Substitutions in an antibody Fv directed against Natterin-3

The antibody Fv covered a surface of strands and loops on Natterin-3, from Entelegynae spiders, where prolines and glycines lay among acidic residues and histidines. Every structure and outcome described here was computed, and none was measured in a laboratory.

Target: MAYCGPTSYRPVAEWVQASNGSLPPNAIEVGYDGGDIIYVGRAHHQGDNIPGKFVPSHGSCYVAWGGEEHAYHQYEVLVAPYGVTLEWRFASGSDLPPGAIQGGSTADGEPLFIGRVNHDGAMCSGKVHPSHGVLYVPYGGQECPHDTFEVLVARTINF

Starting design: VH: EVQLVQSGAEVKKPGASVKVSCKASGYTFATFPIHWVRQAPGQGLEWIGGILPAIDKIKYRRKFQGRVTMTADTSTSTVYMELSSLRSEDTAVYYCTRDPRNGSSRGEDYWGQGTLVTVSS VL: DVQVTQSPSSLSASVGDRVTITCRSSQSDELDFLYRLLSWYLHKPGKAPQLLIYGASFRASGVPDRFSGSGSGTDFTLTISSLQPEDFATYYCLQSFDSRWTFGQGTKVEIK

Co-folded model of the target and the binder:
Amino acid sequence: MAYCGPTSYRPVAEWVQASNGSLPPNAIEVGYDGGDIIYVGRAHHQGDNIPGKFVPSHGSCYVAWGGEEHAYHQYEVLVAPYGVTLEWRFASGSDLPPGAIQGGSTADGEPLFIGRVNHDGAMCSGKVHPSHGVLYVPYGGQECPHDTFEVLVARTINF
Amino acid sequence: EVQLVQSGAEVKKPGASVKVSCKASGYTFATFPIHWVRQAPGQGLEWIGGILPAIDKIKYRRKFQGRVTMTADTSTSTVYMELSSLRSEDTAVYYCTRDPRNGSSRGEDYWGQGTLVTVSS
Amino acid sequence: DVQVTQSPSSLSASVGDRVTITCRSSQSDELDFLYRLLSWYLHKPGKAPQLLIYGASFRASGVPDRFSGSGSGTDFTLTISSLQPEDFATYYCLQSFDSRWTFGQGTKVEIK
Repeated sequence: MAYCGPTSYRPVAEWVQASNGSLPPNAIEVGYDGGDIIYVGRAHHQGDNIPGKFVPSHGSCYVAWGGEEHAYHQYEVLVAPYGVTLEWRFASGSDLPPGAIQGGSTADGEPLFIGRVNHDGAMCSGKVHPSHGVLYVPYGGQECPHDTFEVLVARTINF
Repeated sequence: EVQLVQSGAEVKKPGASVKVSCKASGYTFATFPIHWVRQAPGQGLEWIGGILPAIDKIKYRRKFQGRVTMTADTSTSTVYMELSSLRSEDTAVYYCTRDPRNGSSRGEDYWGQGTLVTVSS
Repeated sequence: DVQVTQSPSSLSASVGDRVTITCRSSQSDELDFLYRLLSWYLHKPGKAPQLLIYGASFRASGVPDRFSGSGSGTDFTLTISSLQPEDFATYYCLQSFDSRWTFGQGTKVEIK
């Protein structure tokens, strides 16, 4: 079961409003695209709330929608304050591991999870779209599907 | 405008194969799944399979596994569905459709006009 | 593994009637979001199917507001509040998941 957001005593992760390349502390790293560190971002587009990639050097969060990559200068960044442990786990299709983080939703309420994949040498993050069974990442002006990828999970640990 | 245009009607004999085409326009073809659905006379709608062209992600209904092949040609924005070893039960109208999820904010769906395939001796 | 069962298989109704069609979609406890991926279609012979409801309860573009959908876990309902002459057709629920589609067997709505 994916987390249902901040109904717990201690939130697993938070979305922080940011703009124009600002990078809040404790932002979740995706990987590298050349010399750029990529972070997990989110932006609203056409009624969808879409996880994507935040690229501080570009001042932009990019999201995939409708076959295209879309850039936003106002966005949210996923942060993990207060000792929260997040990890990337392999997934394929819509077979998601327990604890997968719902990073957004479509306008009609389909949950979108957070994934990453190496796309043409760049580590990109994007939306895992369960009805299609793929991760879509924004890259090179396009919405790029992958059916094997890593999903961001919040580790539920019985201490 | 999004359009899906299918090839024309076919008459086939039992044991033959049929290949139906669906040419898409008006959107980014490669990144949306396309599904094939049929209706035989007196029967309900039947999903045959779907393909996401950019990565050749293909799913078939188990009933058709081994008799159906779907392919996509991204250079012509065309999806093909080939059904082999035809039987009289395969007489149906075959439709292609773009998956309505992703890239629509108002729940629009798009269907081909349908292709009648008649299997008779 | 998703199974979809519709009820009834057919019904007779008059113009102006309230019509209710139900659909049960199987699911694993681990896939609670599957109800968000349920749709309803209308189909008339000689025409392509027409999307009516998606995401269990959202009306598709151009669909009259006499059509409504609702869902509760694995159980879903399509309601036509006041049946019109053009509404005599066969109705299907559809569960989508992982690029697979599963249609219910259909409900034929016939004039009384």

Binder residues carry the prefix HC (heavy chain) or LC (light chain) and are numbered sequentially along each chain. Residues without a prefix belong to the target.

The first variant, LC L37Y with LC F97T, ranked far worse than the starting design. In CDR-L1, LC Leu37 had rested against Glu110, Pro130 and Ser131, whereas tyrosine kept only Ser131. In CDR-L3, threonine gave up most of the contact between LC Phe97 and Ser94. Neighboring contacts also shifted, suggesting a disturbed light-chain fit, though neither substitution was tested alone.

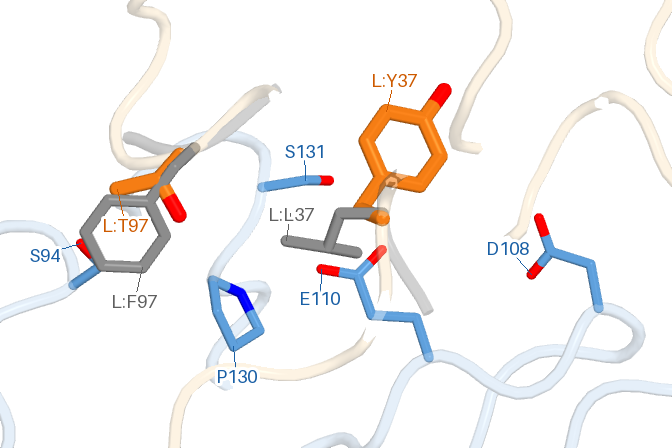
LC L37Y and LC F97T near Ser94, Glu110, Pro130 and Ser131, with old side chains gray, new ones orange and target residues blue. In every panel, a dashed line is a polar contact in that particular model; the text follows the consensus of the predictions, so the two can differ.

HC N102Q, in CDR-H3, was predicted to bind more weakly than the starting design. The asparagine had hydrogen-bonded to Lys127, Glu143 and the Gly66 backbone while touching His129. Glutamine kept only the Glu143 bond and leaned on His132, which lost its hydrogen bond to HC Asp99. The extra methylene probably carried the amide out of position.

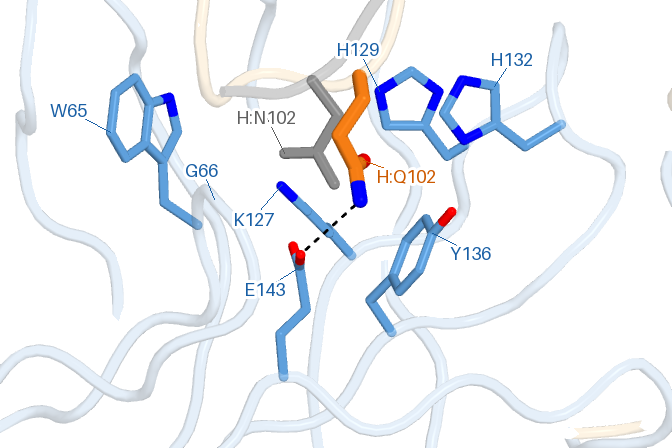
HC N102Q with Gly66, Lys127, His129, His132 and Glu143.

Pairing HC T28H with HC T31M in CDR-H1 was expected to reduce affinity sharply. The histidine retained contact with Gly67 and added a hydrogen bond to Glu68. The methionine reached Gly67 and Pro145, but the backbone hydrogen bond from HC Thr31 to Tyr136 disappeared, a loss that may have outweighed the gains.

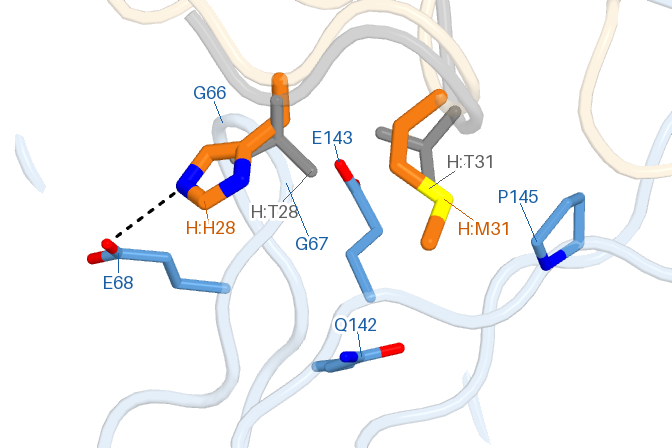
HC T28H and HC T31M near Gly67, Glu68 and Pro145.

LC F33W with LC S99M outperformed the starting design in silico and became the current lead. Tryptophan in CDR-L1 covered the same Pro111, Phe113 and Pro130 patch as phenylalanine, with a broader ring. Methionine in CDR-L3 preserved the backbone bond to Ser131 and traded a hydrogen bond to the His132 backbone for packing against that residue. Either could have buried more nonpolar surface. Heavy-chain contacts also rearranged, with HC Asn102 losing Lys127 and His129.

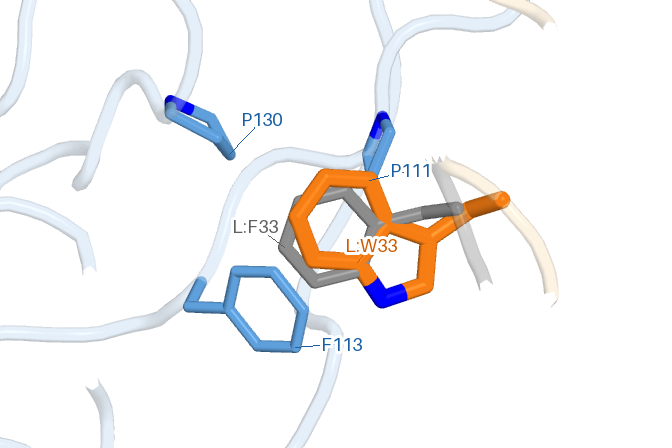
LC F33W with Pro111, Phe113 and Pro130.

On this lead, HC K57N with HC G103F was predicted to destabilize the complex. HC Lys57 in CDR-H2 had hydrogen-bonded to the backbones of His132 and Gly133, while the shorter asparagine kept only the contact with Asp147. In CDR-H3, phenylalanine touched Gly66 but lacked the glycine's backbone bond to Trp65. Both sites thus surrendered hydrogen bonds, a plausible cost.

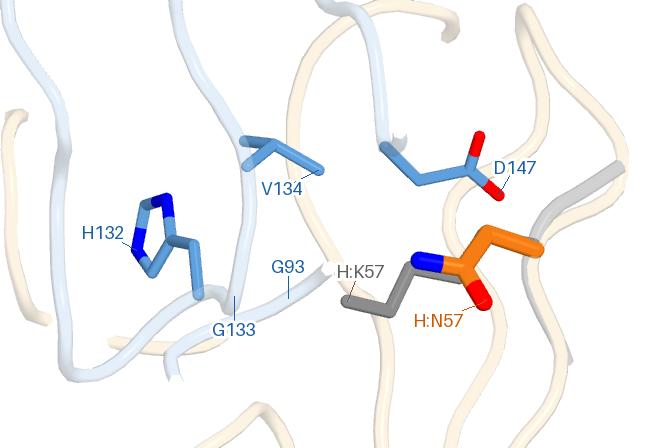
HC K57N near His132, Gly133 and Asp147.

The variant combining HC T31Y and HC G103W ranked far worse than the current lead. Both aromatic residues hydrogen-bonded to Glu143, but the original backbone bonds to Tyr136 and Trp65 were lost. HC Thr28 and HC Phe32 also lost their contacts on the loop bearing Gly66 and Gly67, suggesting that the added bulk displaced CDR-H1.

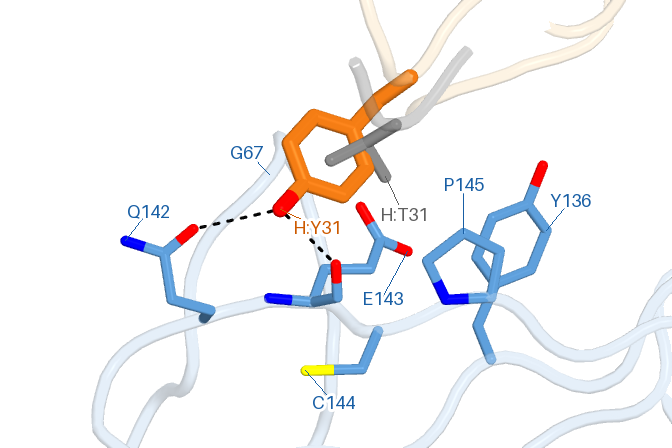
HC T31Y with Gly67, Tyr136, Glu143 and Pro145.

HC T31S with HC S105P left predicted affinity about the same and was not retained. Serine preserved the Tyr136 bond and exchanged threonine's packing for a hydrogen bond to the Glu143 backbone. Proline brought a scarcely engaged CDR-H3 position against Trp65. Elsewhere, HC Asp99 and HC Asn102 regained hydrogen bonds while HC Phe32 and HC Gly103 lost contacts, changes that may have offset one another.

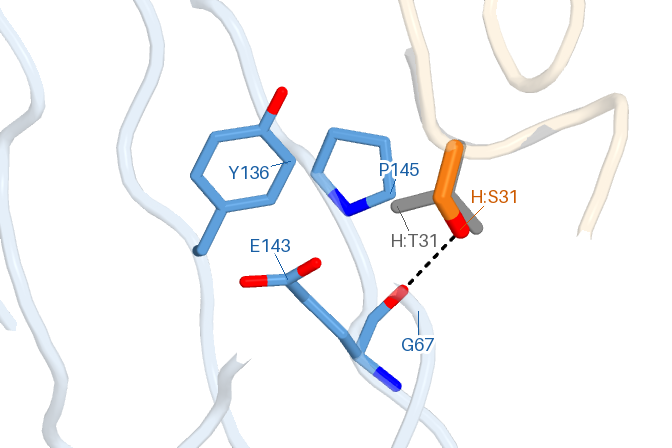
HC T31S near Tyr136, Glu143 and Pro145.

Together, HC D99T and HC S105V underperformed the current lead in silico. Threonine, like the aspartate before it, only grazed His132, and valine found no lasting partner. These marginal CDR-H3 contacts explained little. The cost may have been indirect, since HC Arg101 lost its salt bridge to Glu110 and HC Lys57 its bond to His132.

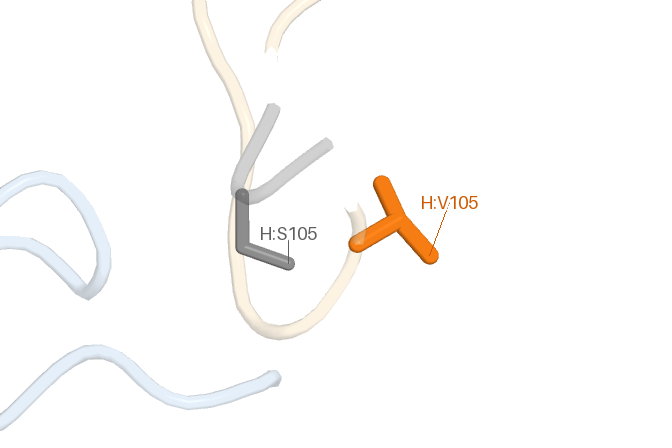
HC S105V, with the old binder overlaid on the new pose and no target residue near enough to draw.

LC R36Y ranked about level with the current lead, which was kept. Tyrosine maintained the arginine's contact with Gly109 and added Pro111, while HC Phe32 lost Glu143. A positive charge appeared dispensable at this CDR-L1 position.

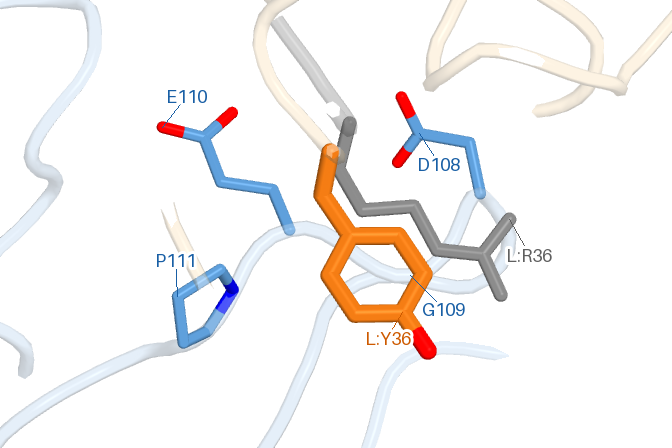
LC R36Y with Asp108, Gly109, Glu110 and Pro111.

The CDR-L3 pair LC S96T and LC F97N made little difference to predicted binding and was set aside. Threonine stayed at the fringe of Ser131, as serine had. Asparagine replaced aromatic packing on Ser94 with a hydrogen bond, while LC Asp98 lost its own contacts there. Ser94 seemed to have exchanged one polar partner for another.

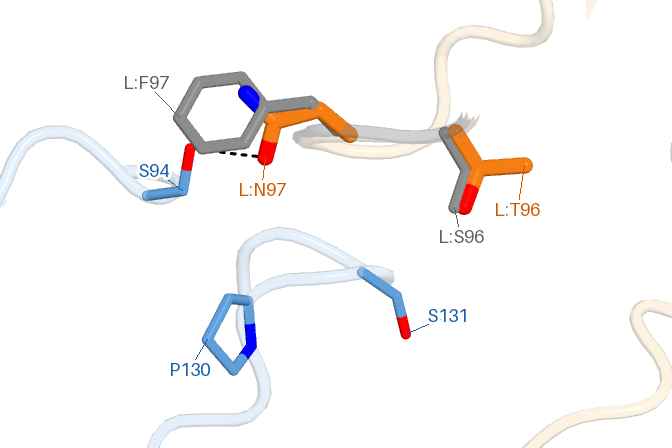
LC S96T and LC F97N near Ser94, Pro130 and Ser131.

HC T31N alone was expected to reduce affinity. Asparagine kept the Tyr136 bond, touched Gly67 and bonded to the Glu143 backbone, but lost threonine's packing on Tyr136, Glu143 and Pro145. Serine had made a similar trade without an evident penalty, so either its smaller size suited the site or the accompanying proline had compensated.

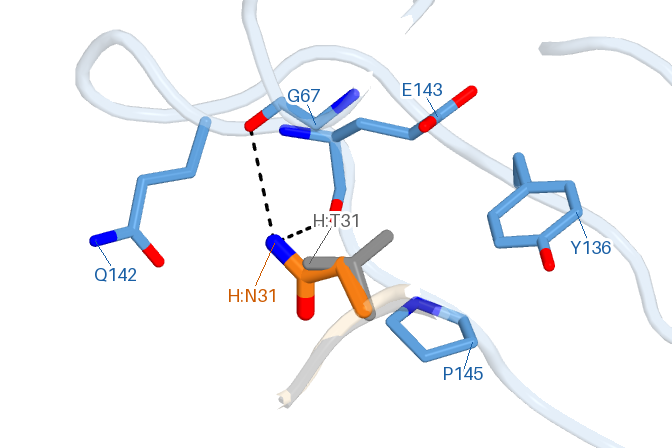
HC T31N with Gly67, Tyr136, Glu143 and Pro145.

With HC K57Y, predicted affinity was essentially unchanged, and the current lead stood. Tyrosine gave up lysine's backbone hydrogen bonds to His132 and Gly133 but lay across Gly133, Val134 and Asp147. Broader packing could apparently replace those bonds, something the earlier asparagine had not offered.

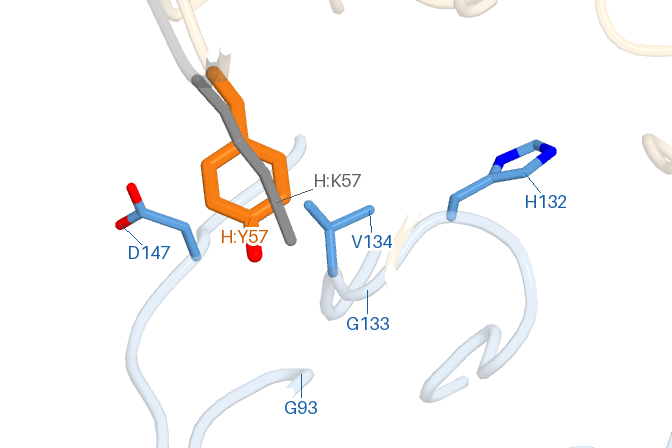
HC K57Y near His132, Gly133, Val134 and Asp147.

HC N102D with HC S105P was predicted to bind more tightly and became the current lead. Where asparagine had only brushed Gly66 and His132, aspartate formed a salt bridge with Lys127, bonded to the Gly66 backbone and touched His129, despite the like charge of nearby Glu143. Proline again met Trp65, and HC Asp99 regained its His132 bond. The salt bridge was a plausible contributor, but neither substitution was isolated.

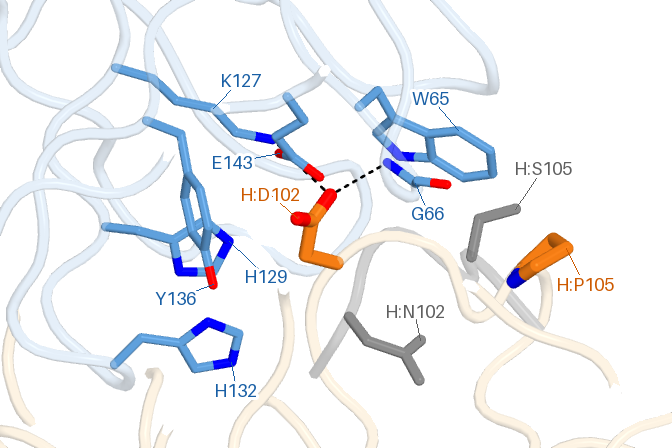
HC N102D and HC S105P with Trp65, Gly66, Lys127, His129 and Glu143.

Adding HC F32I in CDR-H1 was predicted to stabilize the complex, and this variant took over as the current lead. Phenylalanine had rested on Gly66 and Gly67, whereas isoleucine only skimmed Glu143. Neighboring HC Thr31 shifted its packing from Tyr136 and Glu143 to Pro145. The contacts did not explain the gain.

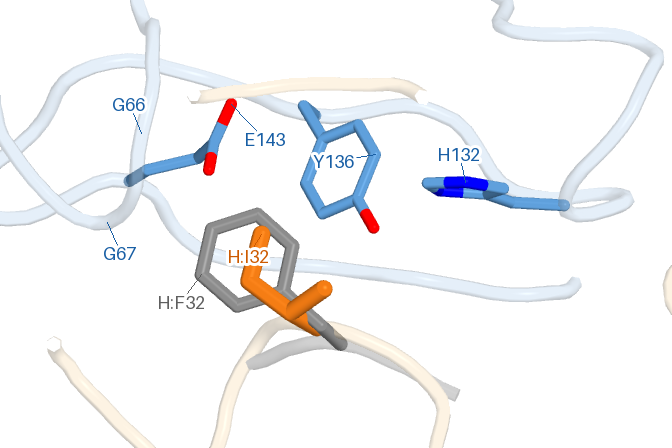
HC F32I near Gly66, Gly67, Tyr136 and Glu143.

HC P33G with HC D99I underperformed that lead by a wide margin in silico. Glycine removed the CDR-H1 proline's contact with His132, and isoleucine touched the histidine without the aspartate's hydrogen bond. HC Arg101 lost its salt bridges to Asp108 and Glu110 and its backbone bond to His132. Added flexibility, the missing polar partner or both may have unsettled this cluster.

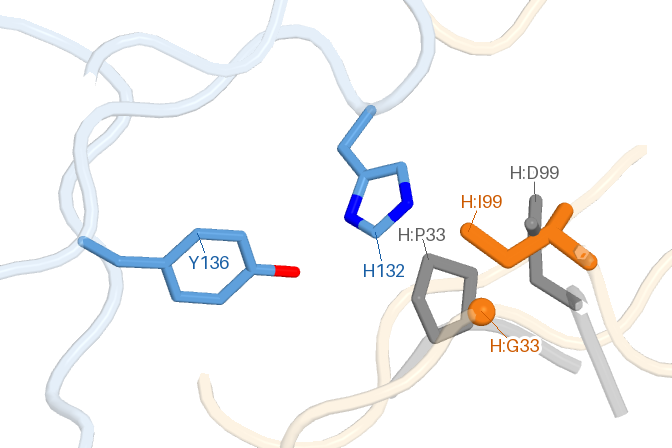
HC P33G and HC D99I with His132 and Tyr136.

The best design carried HC F32I, HC N102D, HC S105P, LC F33W and LC S99M. It ranked far better than the starting design, and its interface was predicted with confidence.

Final design: VH: EVQLVQSGAEVKKPGASVKVSCKASGYTFATIPIHWVRQAPGQGLEWIGGILPAIDKIKYRRKFQGRVTMTADTSTSTVYMELSSLRSEDTAVYYCTRDPRDGSPRGEDYWGQGTLVTVSS VL: DVQVTQSPSSLSASVGDRVTITCRSSQSDELDWLYRLLSWYLHKPGKAPQLLIYGASFRASGVPDRFSGSGSGTDFTLTISSLQPEDFATYYCLQSFDMRWTFGQGTKVEIK

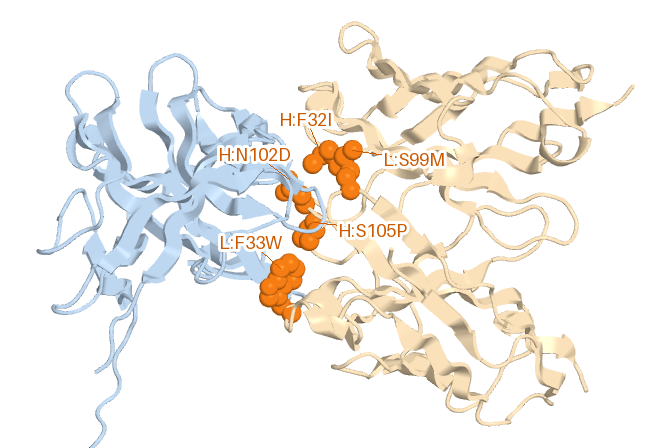
The whole final complex, with the target pale blue, the binder pale orange and side chains that differ from the start as orange spheres.

Overall, the predictions favored a binder that surrounded His132 with packing from HC Pro33 and LC Met99 and a hydrogen bond from HC Asp99. They favored complementary charges in CDR-H3, with HC Arg101 facing Asp108 and Glu110 and the short, acidic HC Asp102 facing Lys127, accompanied by HC Pro105 against Trp65. The preferred nonpolar contacts were a large aromatic at LC position 33 over Pro111, Phe113 and Pro130, and LC Leu37 beside Pro130. HC Leu52, HC Ala54 and HC Ile55 covered Pro145 but were never varied. CDR-H1 fared best with a small residue at HC position 31 that preserved the Tyr136 bond, and with isoleucine at HC position 32, while HC position 57 and LC position 36 tolerated tyrosine. The predictions disfavored variants that enlarged HC positions 31 or 103, lengthened HC position 102 or broke the HC Arg101 salt bridges, although much of that evidence came from paired substitutions.